A nanobody against a Nocardia carrier domain

Our target is a carrier domain-containing protein from Nocardia, and the sequence may be just one domain of it. The site is a mostly helical surface, with loops at its edge.

Here is the target: MTQSTEIDADIRDAMVDIVAGVLELDAAEISWNGDFREDYDADSLQGIQILAALERRFGIIISPERLPEMVTLASTYALVLEALAEAGGGNGAR

And here is the starting nanobody, numbered sequentially along the chain rather than by an antibody scheme: QVQLVESGGGLVQAGGSLRLSCAASGSTSSILSMGWYRQAPGKQRELVAAIFRSGIIYYADSVKGRFTLSRDNAKNTVYLQMNSLKPEDTAVYYCNVLAPEEYWGQGTQVTVSS

In silico complex, binder last:
Amino acid sequence: MTQSTEIDADIRDAMVDIVAGVLELDAAEISWNGDFREDYDADSLQGIQILAALERRFGIIISPERLPEMVTLASTYALVLEALAEAGGGNGAR
Amino acid sequence: QVQLVESGGGLVQAGGSLRLSCAASGSTSSILSMGWYRQAPGKQRELVAAIFRSGIIYYADSVKGRFTLSRDNAKNTVYLQMNSLKPEDTAVYYCNVLAPEEYWGQGTQVTVSS
Repeated sequence: MTQSTEIDADIRDAMVDIVAGVLELDAAEISWNGDFREDYDADSLQGIQILAALERRFGIIISPERLPEMVTLASTYALVLEALAEAGGGNGAR
Repeated sequence: QVQLVESGGGLVQAGGSLRLSCAASGSTSSILSMGWYRQAPGKQRELVAAIFRSGIIYYADSVKGRFTLSRDNAKNTVYLQMNSLKPEDTAVYYCNVLAPEEYWGQGTQVTVSS
């Protein structure tokens, strides 16, 4: 039995795939609490690339001013959930 | 490190109300979100509601209009007010905090009888 709801698992899995792709890592190499900059040597361009990819994948808008909050998968997940909630459940936000 | 103390579960008749609380302590200045998941017997755990630092709140469609999440920032405590309860709301409810690590409460049983 999986531990997560299908919707929640899809969001987490999609985020991991995006971040791993931008950082040029395997998904298994990134821990939930691993620091993108300190542990995986991410730079500011990669941060922008992750943000843009998340916006496209989830049909959301994340202000670039929020980039400093994108430190780990966990903190990035919080941003994605918040942006989905701001959309008011509006699935046509794309 | 963050520690979570949950309270408020119990047995209630359909149509009734319960209020859950979850108090966070420890390294709380880095909390990004607080909220609730639930897991019914034989089902996957599902997100019920979460409140973010901005004050924006996410609700699952199944609870919108019936459940209200609120936060007391001075106490780092969230409350889930559950109204118009249905038997399908029967589950173990877990407090969840992202800070930025993920923390889970022990769970509290909510049982709604018909």

Every structure and binding outcome we discuss is computed, and none is measured. Each step mutates the best design so far, which we call the reference.

We begin with I56→R in the binder's CDR2 and A99→S in CDR3. Introduce these and what you get is a large decline in predicted binding. I56 rests against the target's A85 and E86, while A99 has no steady partner. The variant cannot be placed reliably, and we cannot yet separate the two mutations.

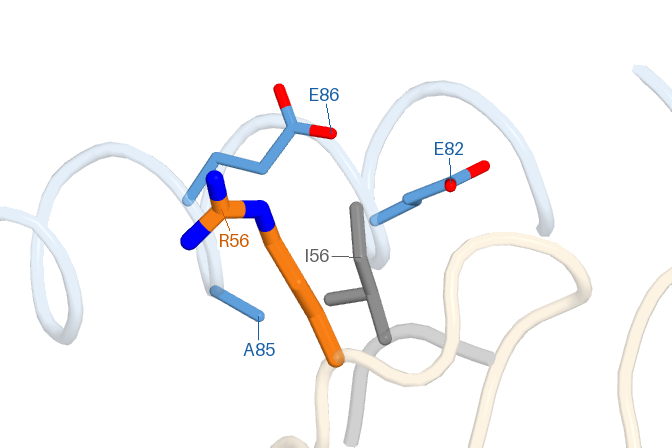
I56→R near target E82, A85 and E86, with the old side chain gray, the new one orange and the target's residues blue. Dashes in these pictures mark polar contacts in a single prediction; the discussion ignores those that don't recur across predictions.

Next, I56→R alone is set against the reference, and its predicted binding is far inferior, again with an uncertain pose. So arginine is enough to do the damage. You might expect it to pair with the target's E86, but a long, charged chain may fit poorly where compact isoleucine sits.

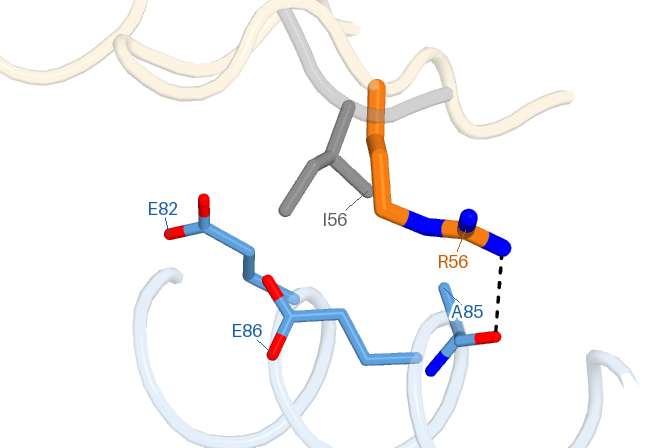
I56→R beside target E82, A85 and E86.

The binding prediction for L32→H, in CDR1, is a large gain. Leucine touches the target's S75. Histidine keeps that contact, reaches A78, and both touches and hydrogen-bonds to E69. A polar ring meeting a carboxylate plausibly helps in this design, which becomes the reference.

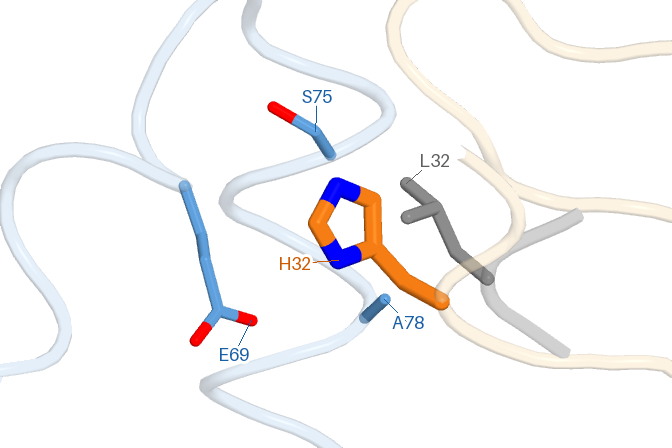
L32→H with target E69, S75 and A78.

In CDR2, S54→G with G55→V is a heavy loss for predicted binding, and no dependable pose emerges. Glycine lacks the hydroxyl with which S54 hydrogen-bonds to the target's E82. G55 has no lasting contact, but valine there could strain the loop, so either mutation might be responsible.

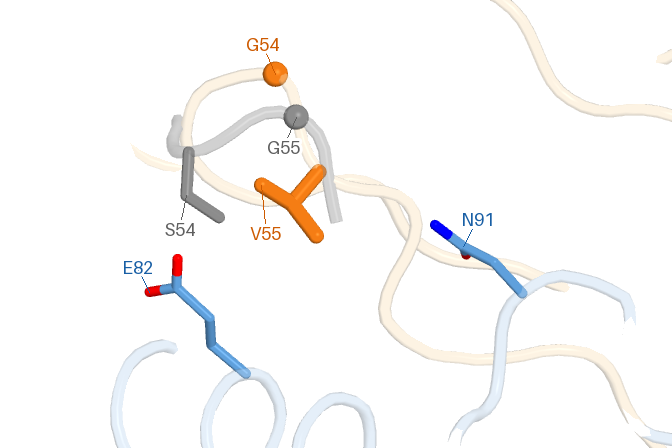
S54→G and G55→V, laid onto the earlier pose, with target E82 and N91.

Swapping in P100→G, in CDR3, is expected to leave the nanobody a weaker binder. The backbone hydrogen bond to the target's T72 survives, but the pose shifts. Perhaps proline's ring holds the loop in a shape that flexible glycine cannot maintain.

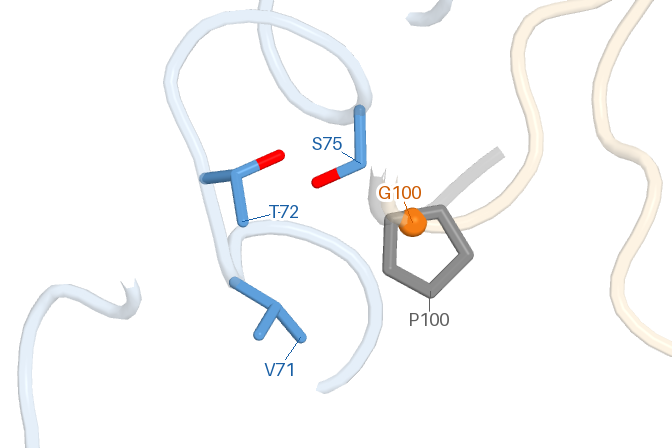
P100→G with target V71, T72 and S75.

Introduce P100→H with E101→F and modelled binding drops sharply. In the reference, these CDR3 residues meet the target's loops, P100 at T72 and E101 at N33. The variant finds no settled position. Losing proline's rigidity could matter, as could putting an aromatic ring beside a polar amide.

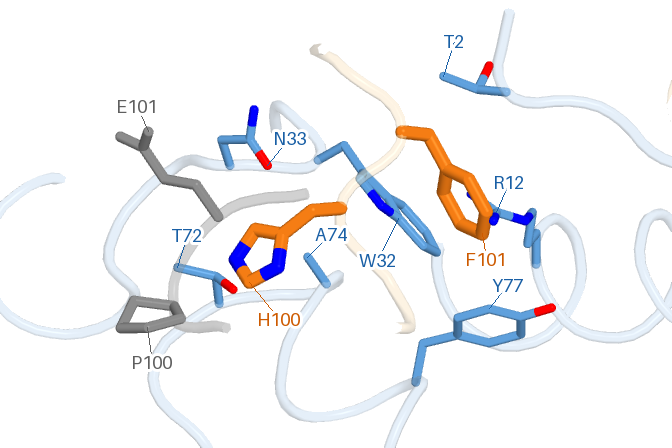
P100→H and E101→F, laid onto the earlier pose, near target N33, T72 and A74.

We set Y58→F in CDR2, together with E101→R, against the reference, and predicted binding is far inferior. The new residues still touch the target's A85 and N33, respectively. The pose moves, and the binder's L98 and P100 even pick up target A74 and V71. These contacts don't explain the loss, and we cannot separate the missing hydroxyl from the reversed charge.

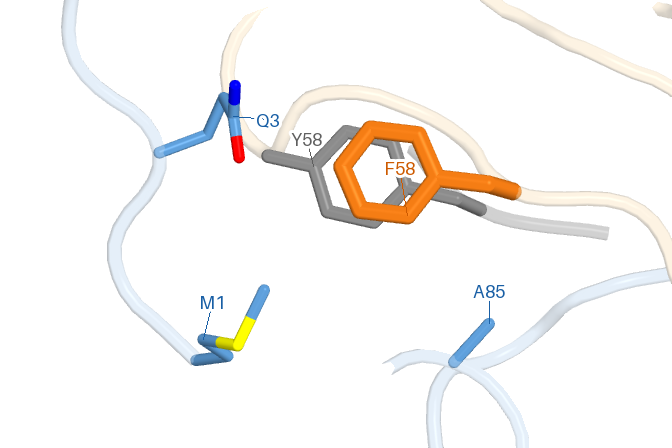
Y58→F with target M1, Q3 and A85.

For I56→F with E101→N, the computed verdict is a large loss. The reference has I56 against the target's E86 and E101 against N33, while the variant's placement is unresolved. Extra bulk at 56 would echo the arginine result, but the charge at 101 disappears too.

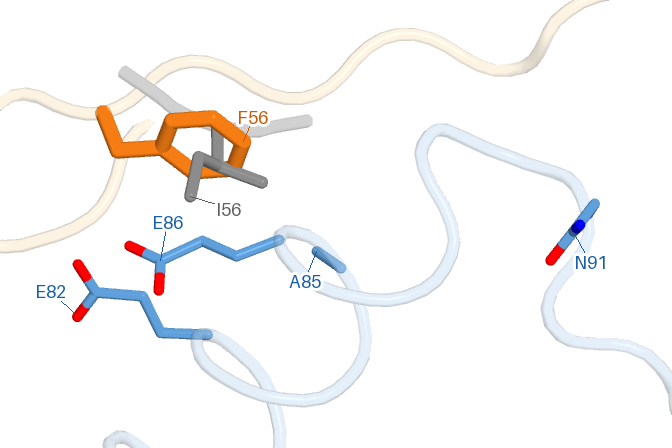
I56→F near target E82, A85 and E86.

Y58→D with E102→D is a major loss for predicted binding, with no trustworthy pose. Y58 lies against the target's A85. E102, in CDR3, forms a salt bridge with target R12, touches and hydrogen-bonds to W32, and makes a backbone hydrogen bond to N33. Aspartate keeps the charge but may fall short of those partners, while at 58 it replaces a broad ring with a small acid.

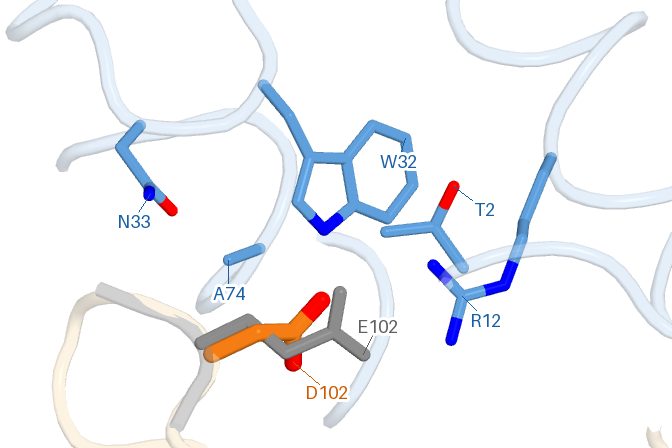
E102→D, laid onto the earlier pose, with target R12, W32 and N33.

Swapping in A99→G and E102→N is predicted to make a much weaker binder, whose position stays unclear. A99 only grazes the target's T72, A74 and S75. Asparagine at 102 is shorter and neutral, so it cannot form the salt bridge to R12, though glycine may also loosen the loop.

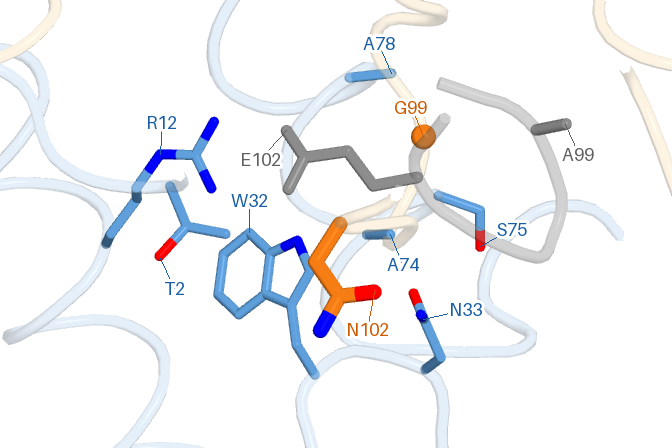
A99→G and E102→N, laid onto the earlier pose, near target R12, W32, N33 and S75.

Introduce I56→T with A99→S and you get an improvement in predicted binding. Where isoleucine touches the target's E86, threonine touches both A85 and E86, and the binder's S54 adds a backbone hydrogen bond to E82. S99 makes no consistent contact. A small, branched, polar residue may suit this acidic stretch, but neither mutation is isolated. We carry both forward in the new reference.

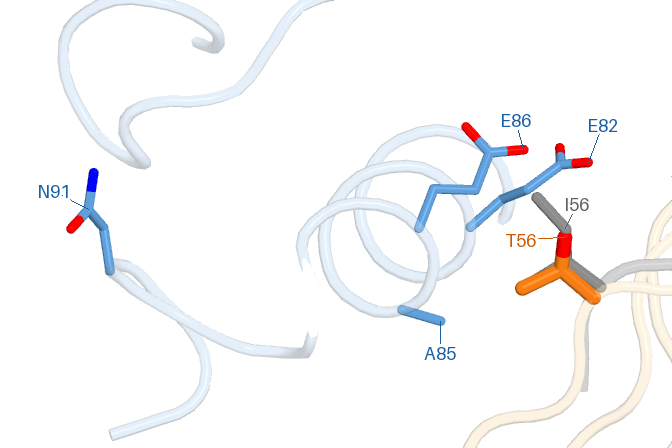
I56→T with target E82, A85 and E86.

Set against this reference, the CDR3 variant with L98→E and P100→Y is far inferior in modelled binding, and cannot be positioned with confidence. L98 nestles against the target's Y77 and A78, a largely nonpolar patch where a carboxylate is probably costly. Tyrosine also displaces the proline whose backbone bonds to T72.

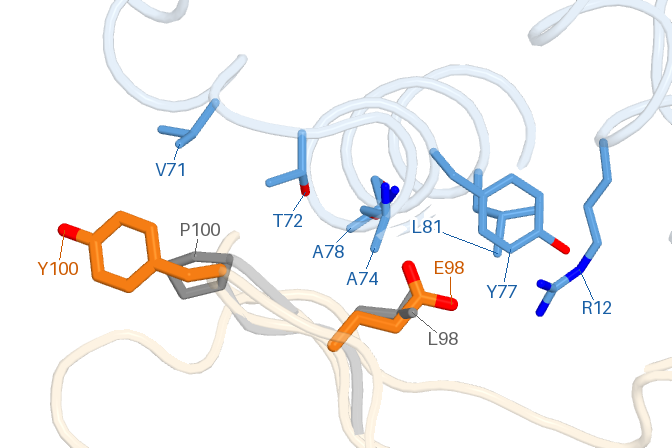
L98→E and P100→Y, laid onto the earlier pose, near target T72, Y77 and A78.

The prediction for S54→T with P100→M is a large loss, without a reliable pose. S54 holds the target's E82 through both side-chain and backbone hydrogen bonds. Threonine keeps the hydroxyl, but its methyl might crowd that arrangement. Methionine, meanwhile, gives up proline's constraint beside T72.

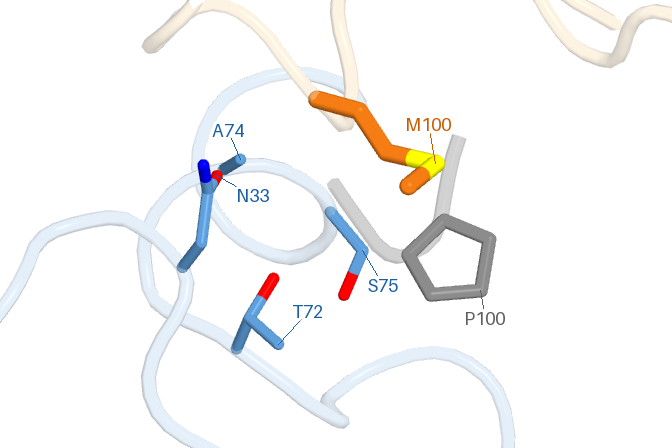
P100→M, laid onto the earlier pose, near target N33, T72 and S75.

I57→V in CDR2 with E102→D is a steep loss for computed binding, and the pose is again uncertain. I57 merely brushes the target's A85, whereas E102 engages R12, W32 and N33. With aspartate now in two losing pairs, its shorter reach is the likelier cause, although we have no test of it alone.

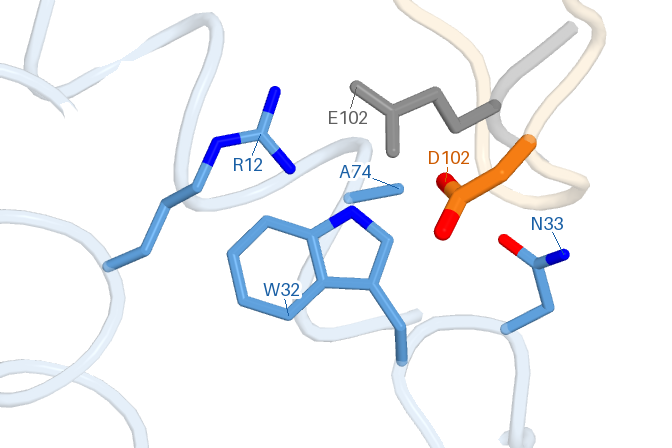
E102→D, laid onto the earlier pose, beside target R12, W32 and N33.

Swapping in H32→L and S99→T gives a binder predicted to be stronger. Restoring leucine gives up the hydrogen bond to the target's E69, keeps S75 and adds A78. T99 lightly touches A74 and S75, where serine has no steady contact. The two may fit this part of the helix better together, though we cannot divide the credit. Evidently the E69 bond is dispensable here, and this variant becomes the reference.

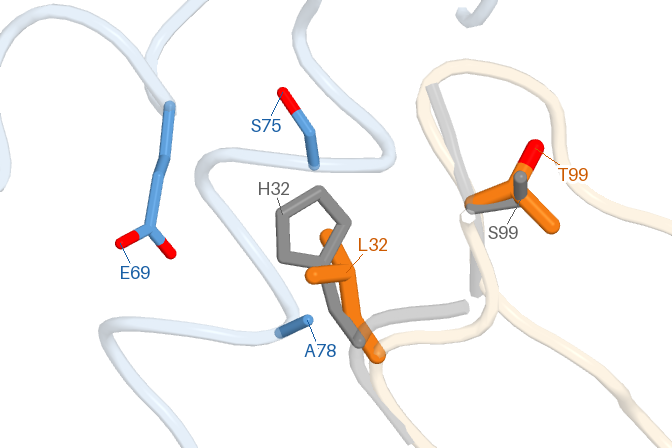
H32→L and S99→T with target E69, S75 and A78.

Introduce F52→V, in CDR2, and predicted binding declines dramatically, leaving no well-defined pose. The phenyl ring lies across the target's L81 and E82, and valine is probably too small to cover that surface.

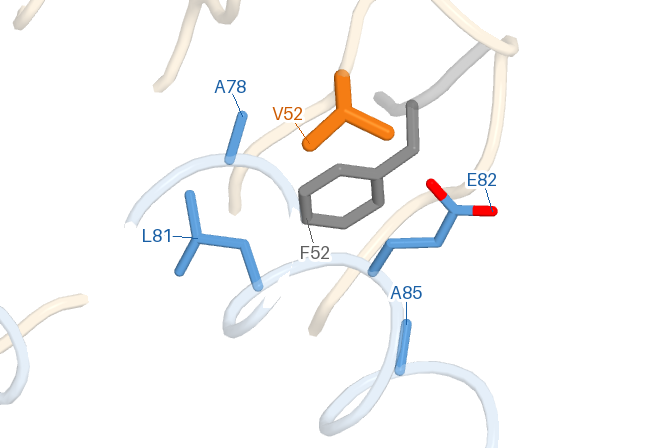
F52→V near target L81, E82 and A85.

When F52→I with S54→K is set against the reference, its predicted binding is far inferior and its placement doubtful. Isoleucine, like valine, lacks the ring that covers the target's L81 and E82. Lysine could in principle pair with E82, but may be too long to replace serine's close hydrogen bond.

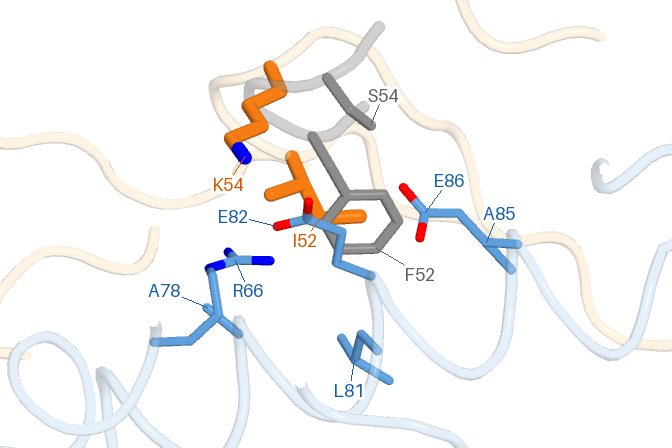
F52→I and S54→K near target L81, E82 and E86.

That leaves the design made by H32→L and S99→T as the best overall. Its net changes from the start are just I56→T and A99→T, yet it is predicted to bind far better, with a confidently modelled interface.

Here is its sequence: QVQLVESGGGLVQAGGSLRLSCAASGSTSSILSMGWYRQAPGKQRELVAAIFRSGTIYYADSVKGRFTLSRDNAKNTVYLQMNSLKPEDTAVYYCNVLTPEEYWGQGTQVTVSS

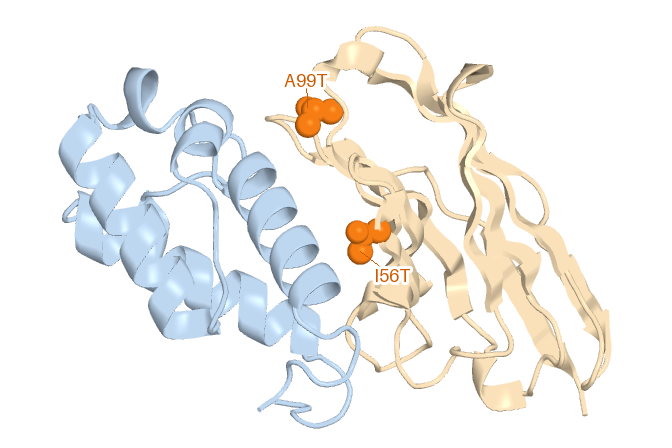
The final complex, with the target pale blue, the binder pale orange and the side chains that differ from the start as orange spheres.

So what does this target want? Along its helix, the predictions favor an aromatic ring at binder position 52 over L81 and E82, a small hydrogen-bonding serine at 54 for E82, and nonpolar leucine at 98 against Y77 and A78. At its loops, they favor rigid proline at 100 by T72, and glutamate at 102, with the length and charge to reach R12 and W32. The best design also keeps Y58 against target A85 and E101 against N33. In the framework, Y37 hydrogen-bonds to target D8, R12 and Y77, and L47 touches L81, though neither is tested.

The predicted gains come at binder positions 32, 56 and 99. Compact threonines at 56 and 99 do well, and 32 takes histidine or leucine depending on the surrounding design. What the predictions favor avoiding is arginine at 56, a smaller residue at 52 and loss of proline at 100. With less certainty, because these mutations come in pairs, they also argue against bulk at 54 or 56, charge at 98, replacing Y58 or E101, and shortening E102.